A phenylalanine on a loop of 3-dehydroquinate dehydratase marks this binding site, beside a largely nonpolar stretch of helix and strand. The binder, a 92-residue minibinder, covers the area with a β-sheet.

Target sequence: MNKSIFILNGPNLNLLGQREPEIYGYDTLDMIRERCAARANALGETIEFRQSNHEGALVESVHEARDVASGIIINPAGYTFTSVALMDALKMFNGPKIELHISNVHKREPVYHKSLMSAVVTGLVVGFGAYGYEMAVDAMHYLCDEEA

Starting binder: SNSRPGYKEVELISLDGTKKIIAVLKLLRDRDGNIYVIVVGRLKGKKQVYIMAAVRYDAEKDELFMNIWAPEGLEVDEKQLERAVREFLAEQ

Backbone model:
């Protein structure tokens, strides 16, 4: 019974590589997905990689993860500070959860230091650009192995 | 401390001095050869793990960029953690 690592991406991340490259870099989400898949495969893991601009779709992906995921990596993007619904869904997932951001939201302004997700996740990977996704895959593999 | 290439386990003390934290350090490199460390922590005697830190090491400037996190009550002194990371890197 092989479970996948869920990698969930919130609003506007489908535009990575086009917007604010000085902050987010030039890598597209498709490039990131391919690198995550390659890193996971090298570790003996599989991934489920999704993006949605819709809060409900992200919530439902977290619900699905309860049945089929070993852990969740999530870049909530704009929902980081606003989505109680996503936070509550993540709280109900019993496996490891990593919150991920390309830019370091915790160092920018005081209001951005208070992620709703940070209260319910197992850890944070923030401010390492697109490579943060691969870091999160490695960390997730380790978190899942420690729990096995 | 337990150590092997790219991996080390150390014992740290919580910021308030009351708890022993087991920290596991793992070395990562991106495709350009940049050096990173992931630190996974847990309270000694417990199974629940968390990501204590994600670290980028600038070898040219000998500087660390550390993003540190812990559950409430499991925080560690940043300088203690930095020393552990630097010692780990020196062994690599």
């Amino acid at each position: 019974m092989n479970k996948s690592i869920f990698i969930l991406n919130g609003p506007n991340l489908n535009l990575l590589g086009q917007r604010e490259p000085e902050i987010y870099g030039y890598d597209t989400l498709d490039m990131i997905r391919e690198r995550c898949a390659a890193r996971a495969n090298a570790l003996g893991e599989t991934i489920e990689f999704r993006q949605s601009n819709h809060e409900g779709a992200l919530v439902e992906s977290v619900h699905e993860a309860r049945d089929v995921a070993s852990g969740i990596i999530i870049n909530p993007a704009g929902y980081t500070f606003t989505s109680v619904a996503l936070m509550d869904a993540l709280k109900m997932f019993n496996g490891p959860k990593i919150e991920l951001h390309i830019s370091n939201v915790h160092k920018r302004e005081p209001v951005y230091h208070k992620s709703l997700m940070s209260a319910v996740v197992t850890g944070l990977v923030v401010g390492f650009g697109a490579y943060g996704y691969e870091m999160a895959v490695d960390a997730m593999h380790y978190l899942c192995d420690e729990e096995a | 401390s337990n150590s092997r290439p790219g991996y080390k386990e150390v014992e740290l003390i919580s910021l308030d001095g009351t708890k022993k934290i087991i920290a596991v350090l793992k070395l990562l490199r991106d495709r350009d050869g940049n050096i990173y460390v992931i630190v996974v922590g847990r309270l000694k005697g417990k199974k629940q793990v968390y990501i204590m830190a994600a670290v980028r090491y600038d070898a040219e400037k000998d500087e660390l960029f550390m993003n540190i996190w812990a559950p409430e009550g499991l925080e560690v002194d940043e300088k203690q953690l930095e020393r552990a990371v630097r010692e780990f890197l020196a062994e690599q």

Every structure and outcome here comes from computation, and none has been checked by experiment. Each design makes one substitution in the reference, the best binder so far, which at first is the starting sequence.

## Design 1: position 51

Q: What does I51T do?

A: It is predicted to be severely damaging. The binder's Ile51 pairs its backbone with the target's Thr122 and rests against Ile98, Gly123, Ala139 and Leu143. With threonine, no reliable complex emerges, probably because a smaller, polar side chain suits this greasy patch poorly.

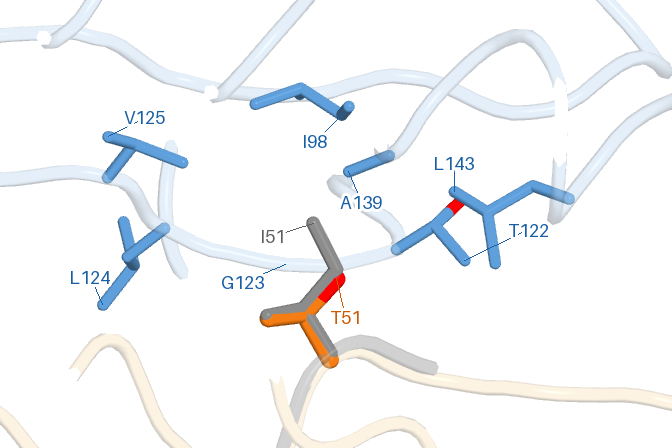
I51T overlaid on the reference pose, old side chain gray and new orange, with target residues including Ile98, Thr122 and Leu143 in blue. These views use one predicted model apiece and draw its polar contacts as dashes; the discussion ignores those that don't recur across predictions.

## Design 2: position 36

Q: How does Y36W fare?

A: The prediction is heavily damaging. The binder's Tyr36 lies against the target's Phe128, Tyr131 and Met135. The tryptophan variant cannot be placed with confidence, and its double ring may be too broad for that space.

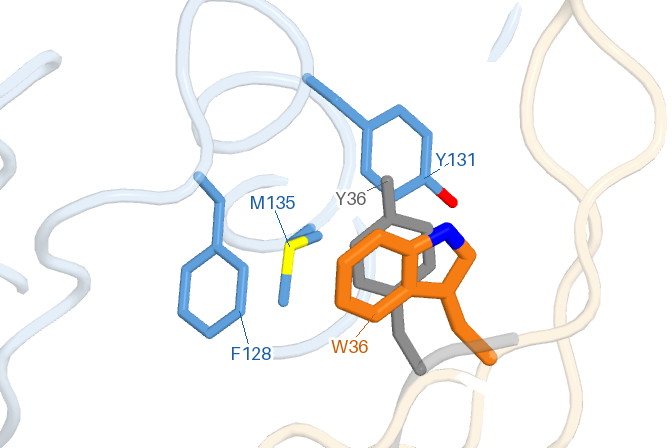
Y36W with the target's Phe128, Tyr131 and Met135.

## Design 3: position 56

Q: What comes of R56K?

A: This substitution is predicted to be strongly advantageous, and the design becomes the reference. Both side chains are positive and touch the target's Phe128, while the binder's Asn67 gains packing against target Val126. Slimmer lysine may let the sheet settle against the target.

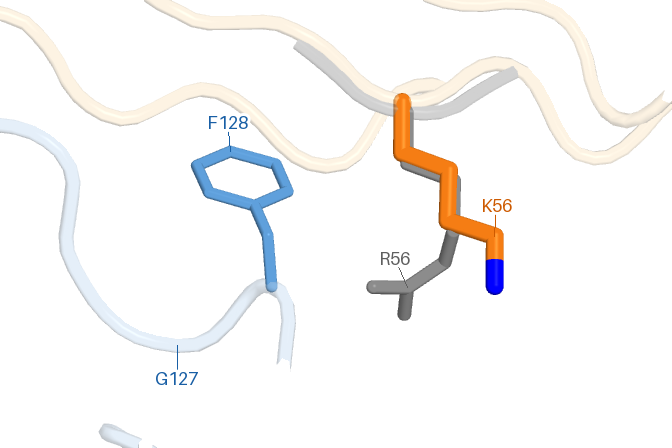
R56K beside the target's Gly127 and Phe128.

## Design 4: position 51

Q: What is the effect of I51S?

A: Serine is predicted to be very damaging, and no dependable pose results. It is presumably too short and polar to replace isoleucine among the target's Ile98, Ala139 and Leu143, a reading that also fits threonine.

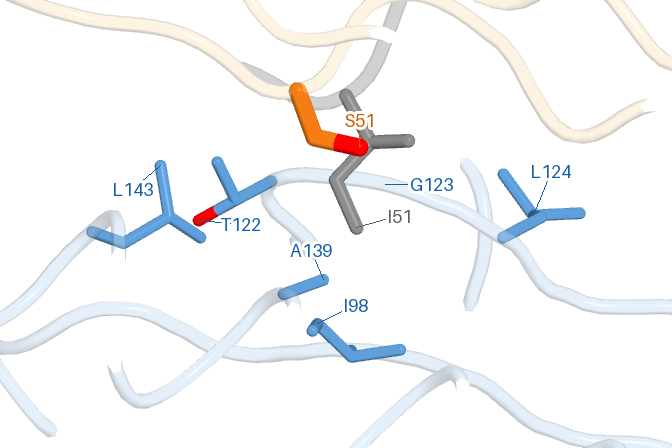
I51S among target residues including Ile98, Ala139 and Leu143.

## Design 5: position 56

Q: How does K56F compare with the reference?

A: It is predicted to be sharply damaging. Phenylalanine meets the target's Phe128, as lysine does, so the contacts leave the loss unexplained. Putting two aromatic rings together does not guarantee a gain.

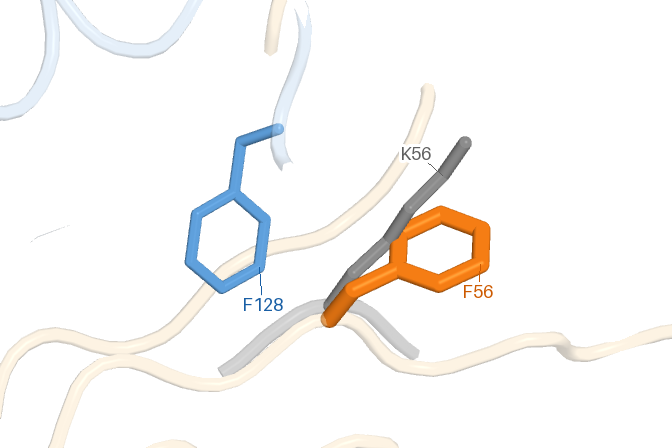
K56F next to the target's Phe128.

## Design 6: position 69

Q: What happens with W69L?

A: A severely damaging effect is predicted. The binder's Trp69 covers the target's Thr122 and Leu124, whereas leucine leaves the binding pose uncertain. Hydrophobicity alone seems insufficient here without the broad, flat ring.

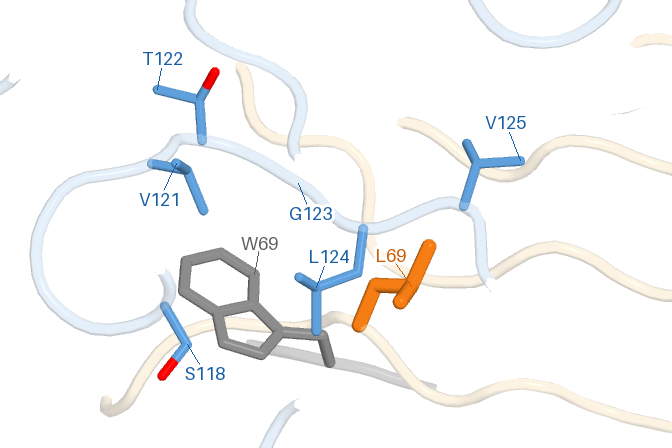
W69L overlaid on the reference pose, near target residues including Thr122, Gly123 and Leu124.

## Design 7: position 54

Q: Where does A54L lead?

A: The change is predicted to be highly damaging. Alanine touches only the target's Phe128, and leucine also reaches Val125 and Met135. However, binder Val40 loses target Leu143, and binder Asn67 stops packing against target Val126. The added bulk may prop the surfaces apart.

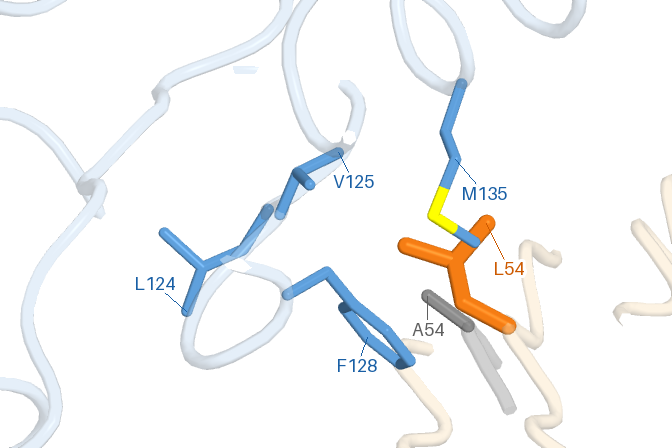
A54L with the target's Leu124, Val125, Phe128 and Met135.

## Design 8: position 28

Q: What does L28F bring?

A: Phenylalanine here is predicted to be badly damaging. Leucine contacts the target's Met135 and Asp138, but the ring keeps only Asp138. The salt bridge from binder Lys26 to Asp138 also goes, as does the backbone hydrogen bond from binder Arg29 to target Tyr131. The ring probably displaces this strand, at a cost that outweighs parting Lys26 from the target's like-charged Arg39.

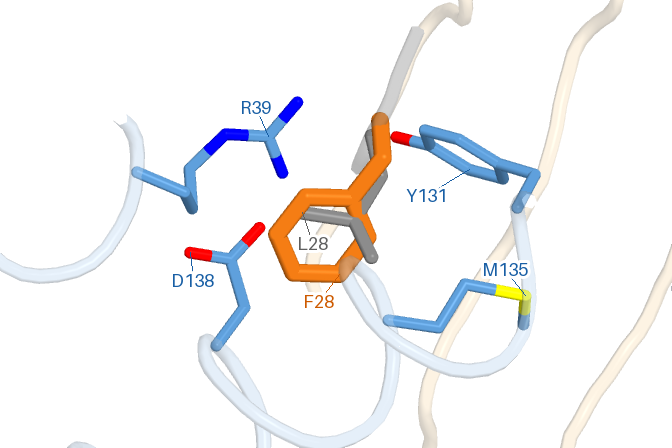
L28F with the target's Arg39, Tyr131, Met135 and Asp138.

## Design 9: position 48

Q: How does Q48K turn out?

A: It is predicted to be advantageous and joins R56K in the reference. Neither side chain at this loop position makes steady contact with the target. Elsewhere, binder Trp69 gains target Gly123 and binder Val40 loses target Leu143, a trade that does not clearly explain the benefit.

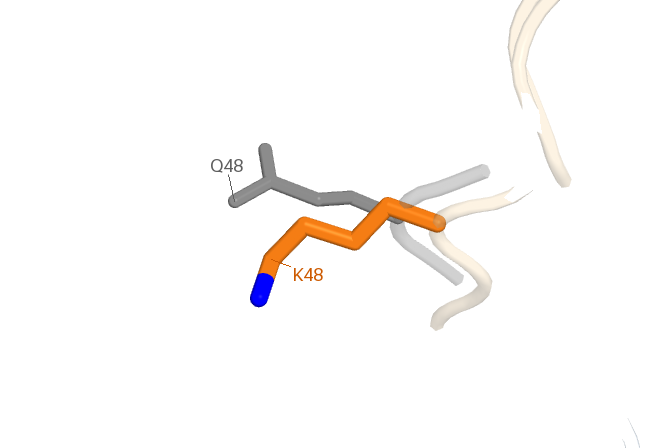
Q48K, with no target residue near enough to draw.

## Design 10: position 69

Q: What follows from W69S?

A: The prediction is damaging. Tryptophan spans the target's Val121 through Leu124, while serine touches just Tyr112 and Leu124. Binder Ile51 also loses target Leu143. As with leucine, reduced coverage is a likely cause.

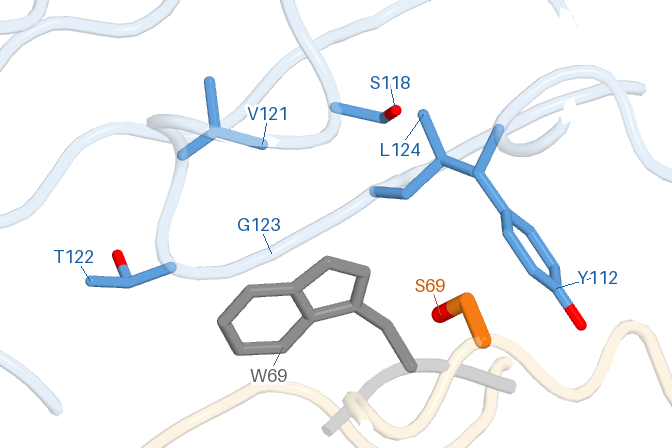
W69S with target residues including Tyr112, Val121 and Leu124.

## Design 11: position 40

Q: What is the result of V40F?

A: A strongly advantageous effect is predicted, and the substitution is carried forward. In the reference, valine reaches only the target's Tyr142. Phenylalanine adds Ala139 and Leu143 on the same helix, apparently filling spare room. Binder Tyr7 also gains contact with Tyr142, though binder Ile51 gives up Ala139.

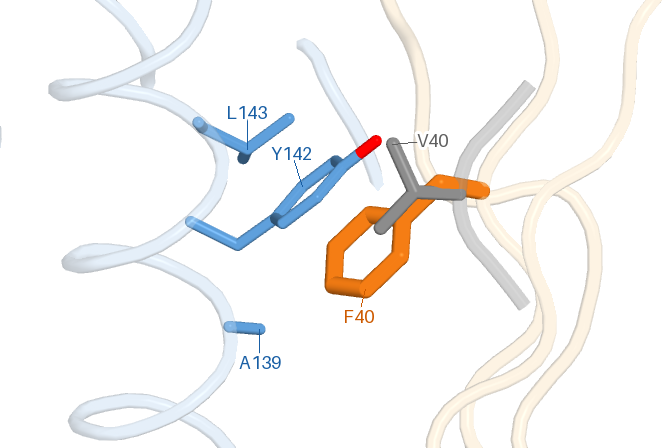
V40F against the target's Ala139, Tyr142 and Leu143.

## Design 12: position 40

Q: How does F40I perform?

A: Isoleucine is predicted to be damaging. It keeps the target's Tyr142 and Leu143 but misses Ala139, which binder Ile38 loses too. Binder Asn67 picks up packing against target Val126, yet isoleucine, like valine, seems too small for this space.

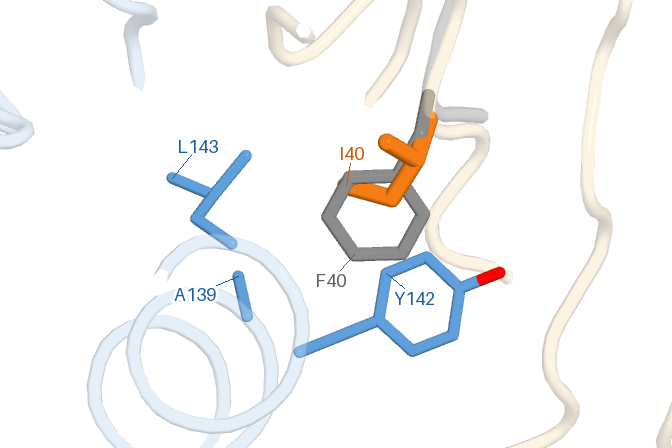
F40I beside the target's Ala139, Tyr142 and Leu143.

## Design 13: position 38

Q: What does I38R do?

A: It is predicted to be severely damaging, with no trustworthy placement of the binder. Isoleucine sits on the target's Met135 and Ala139, where arginine would probably bury a long, charged side chain among nonpolar neighbours.

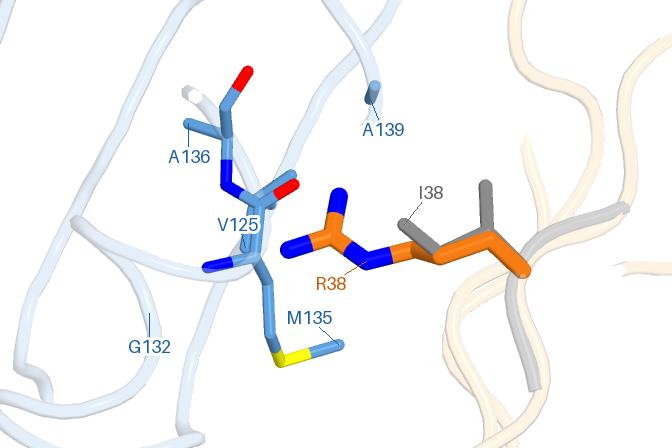
I38R overlaid on the reference pose, with target residues including Met135, Ala136 and Ala139.

## Design 14: position 36

Q: What comes of Y36Q?

A: Glutamine is predicted to be highly damaging. Tyrosine's packing with the target's Phe128, Tyr131 and Met135 gives way to an uncertain pose. Taken with the tryptophan result, this suggests a need for an aromatic ring of about tyrosine's size.

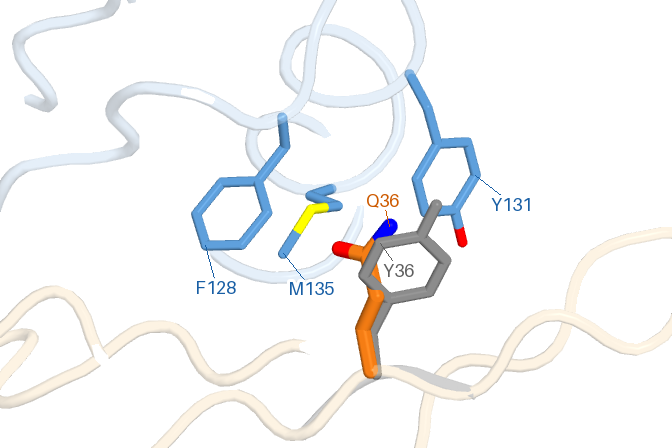
Y36Q overlaid on the reference pose, with the target's Phe128, Tyr131 and Met135.

## Design 15: position 68

Q: How does I68L fare?

A: The swap is predicted to be tolerated, leaving the ranking about level and the reference unchanged. Either side chain only grazes the target's Tyr112, so its branching probably matters little.

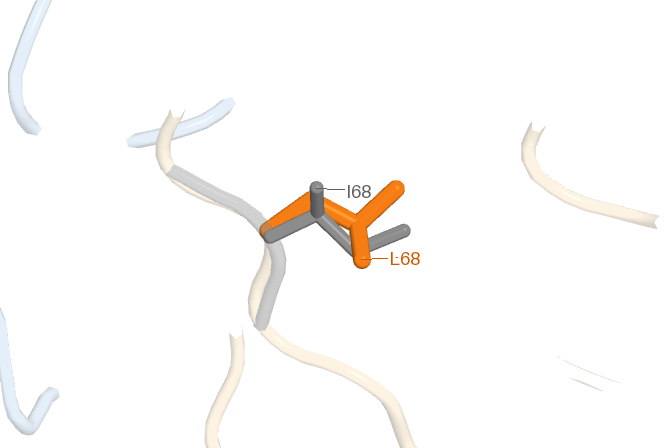
I68L, with no target residue close enough to show.

## Design 16: position 40

Q: What happens with F40W?

A: A damaging effect is predicted. Tryptophan keeps the target's Ala139, Tyr142 and Leu143 and adds a hydrogen bond to the Ala139 backbone. The binder's Arg4, Val49 and Ile51 gain contacts too, but its Trp69 loses target Tyr112. The contacts alone do not explain the drop, though the larger ring may shift the binder.

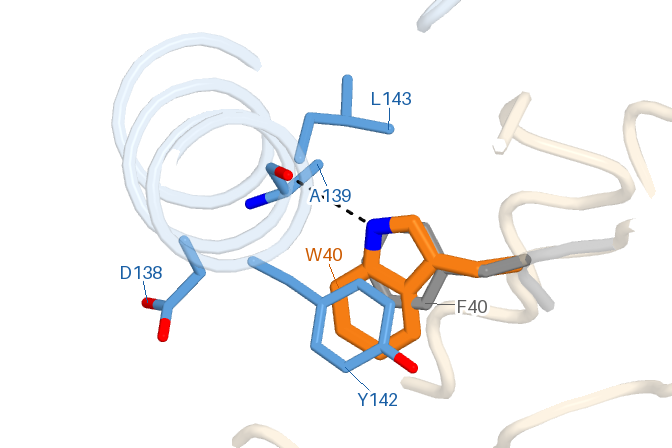
F40W with the target's Asp138, Ala139, Tyr142 and Leu143.

## Design 17: position 38

Q: What is the effect of I38L?

A: Leucine is predicted to be tolerated, with no clear change, so the reference keeps isoleucine. It retains the target's Ala139 and loses Met135, while binder Ile51 gains Ala139. A nonpolar side chain of similar size appears to suffice.

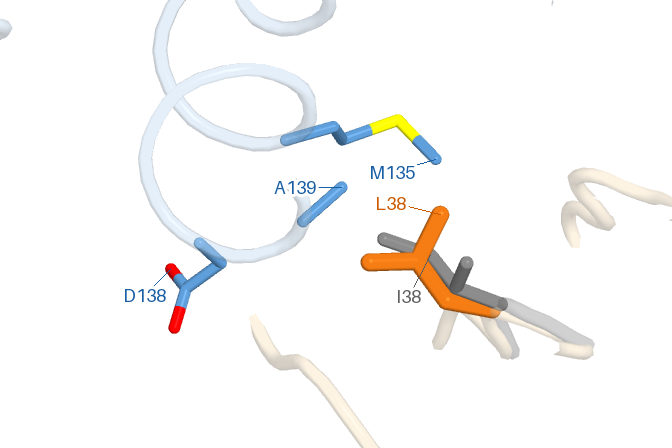
I38L near the target's Met135, Asp138 and Ala139.

## What this target wants

The highest-ranked design carries V40F/Q48K/R56K. Its interface is confidently modelled and predicted to be far better than that of the starting binder.

Final binder: SNSRPGYKEVELISLDGTKKIIAVLKLLRDRDGNIYVIVFGRLKGKKKVYIMAAVKYDAEKDELFMNIWAPEGLEVDEKQLERAVREFLAEQ

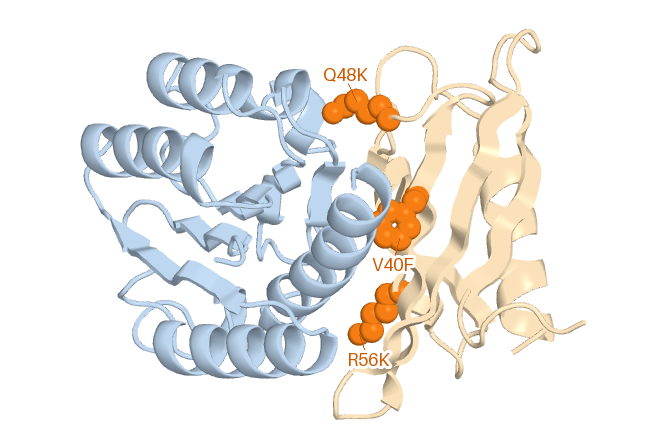
The final complex, target pale blue and binder pale orange, with side chains that differ from the start as orange spheres.

The predictions favor a sheet with nonpolar side chains sized closely to the target. Around the target's Phe128, they prefer tyrosine at binder position 36, a small alanine at 54, and lysine over arginine or phenylalanine at 56. Along the target helix from Met135 to Leu143, they favor leucine at binder position 28, isoleucine or leucine at 38, and phenylalanine over both smaller and larger options at 40.

At the target's Thr122 to Leu124, the modelled interface relies on binder Ile51, which combines backbone pairing with nonpolar packing, and on the broad ring of binder Trp69. Lysine is also preferred at binder position 48, for no evident reason.

The predictions argue against small polar residues at binder position 51, arginine at 38, replacing the rings at 36 and 69, and extra bulk at 28 or 54. Added size helps at position 40, where there appears to be room for it, and even there only up to phenylalanine.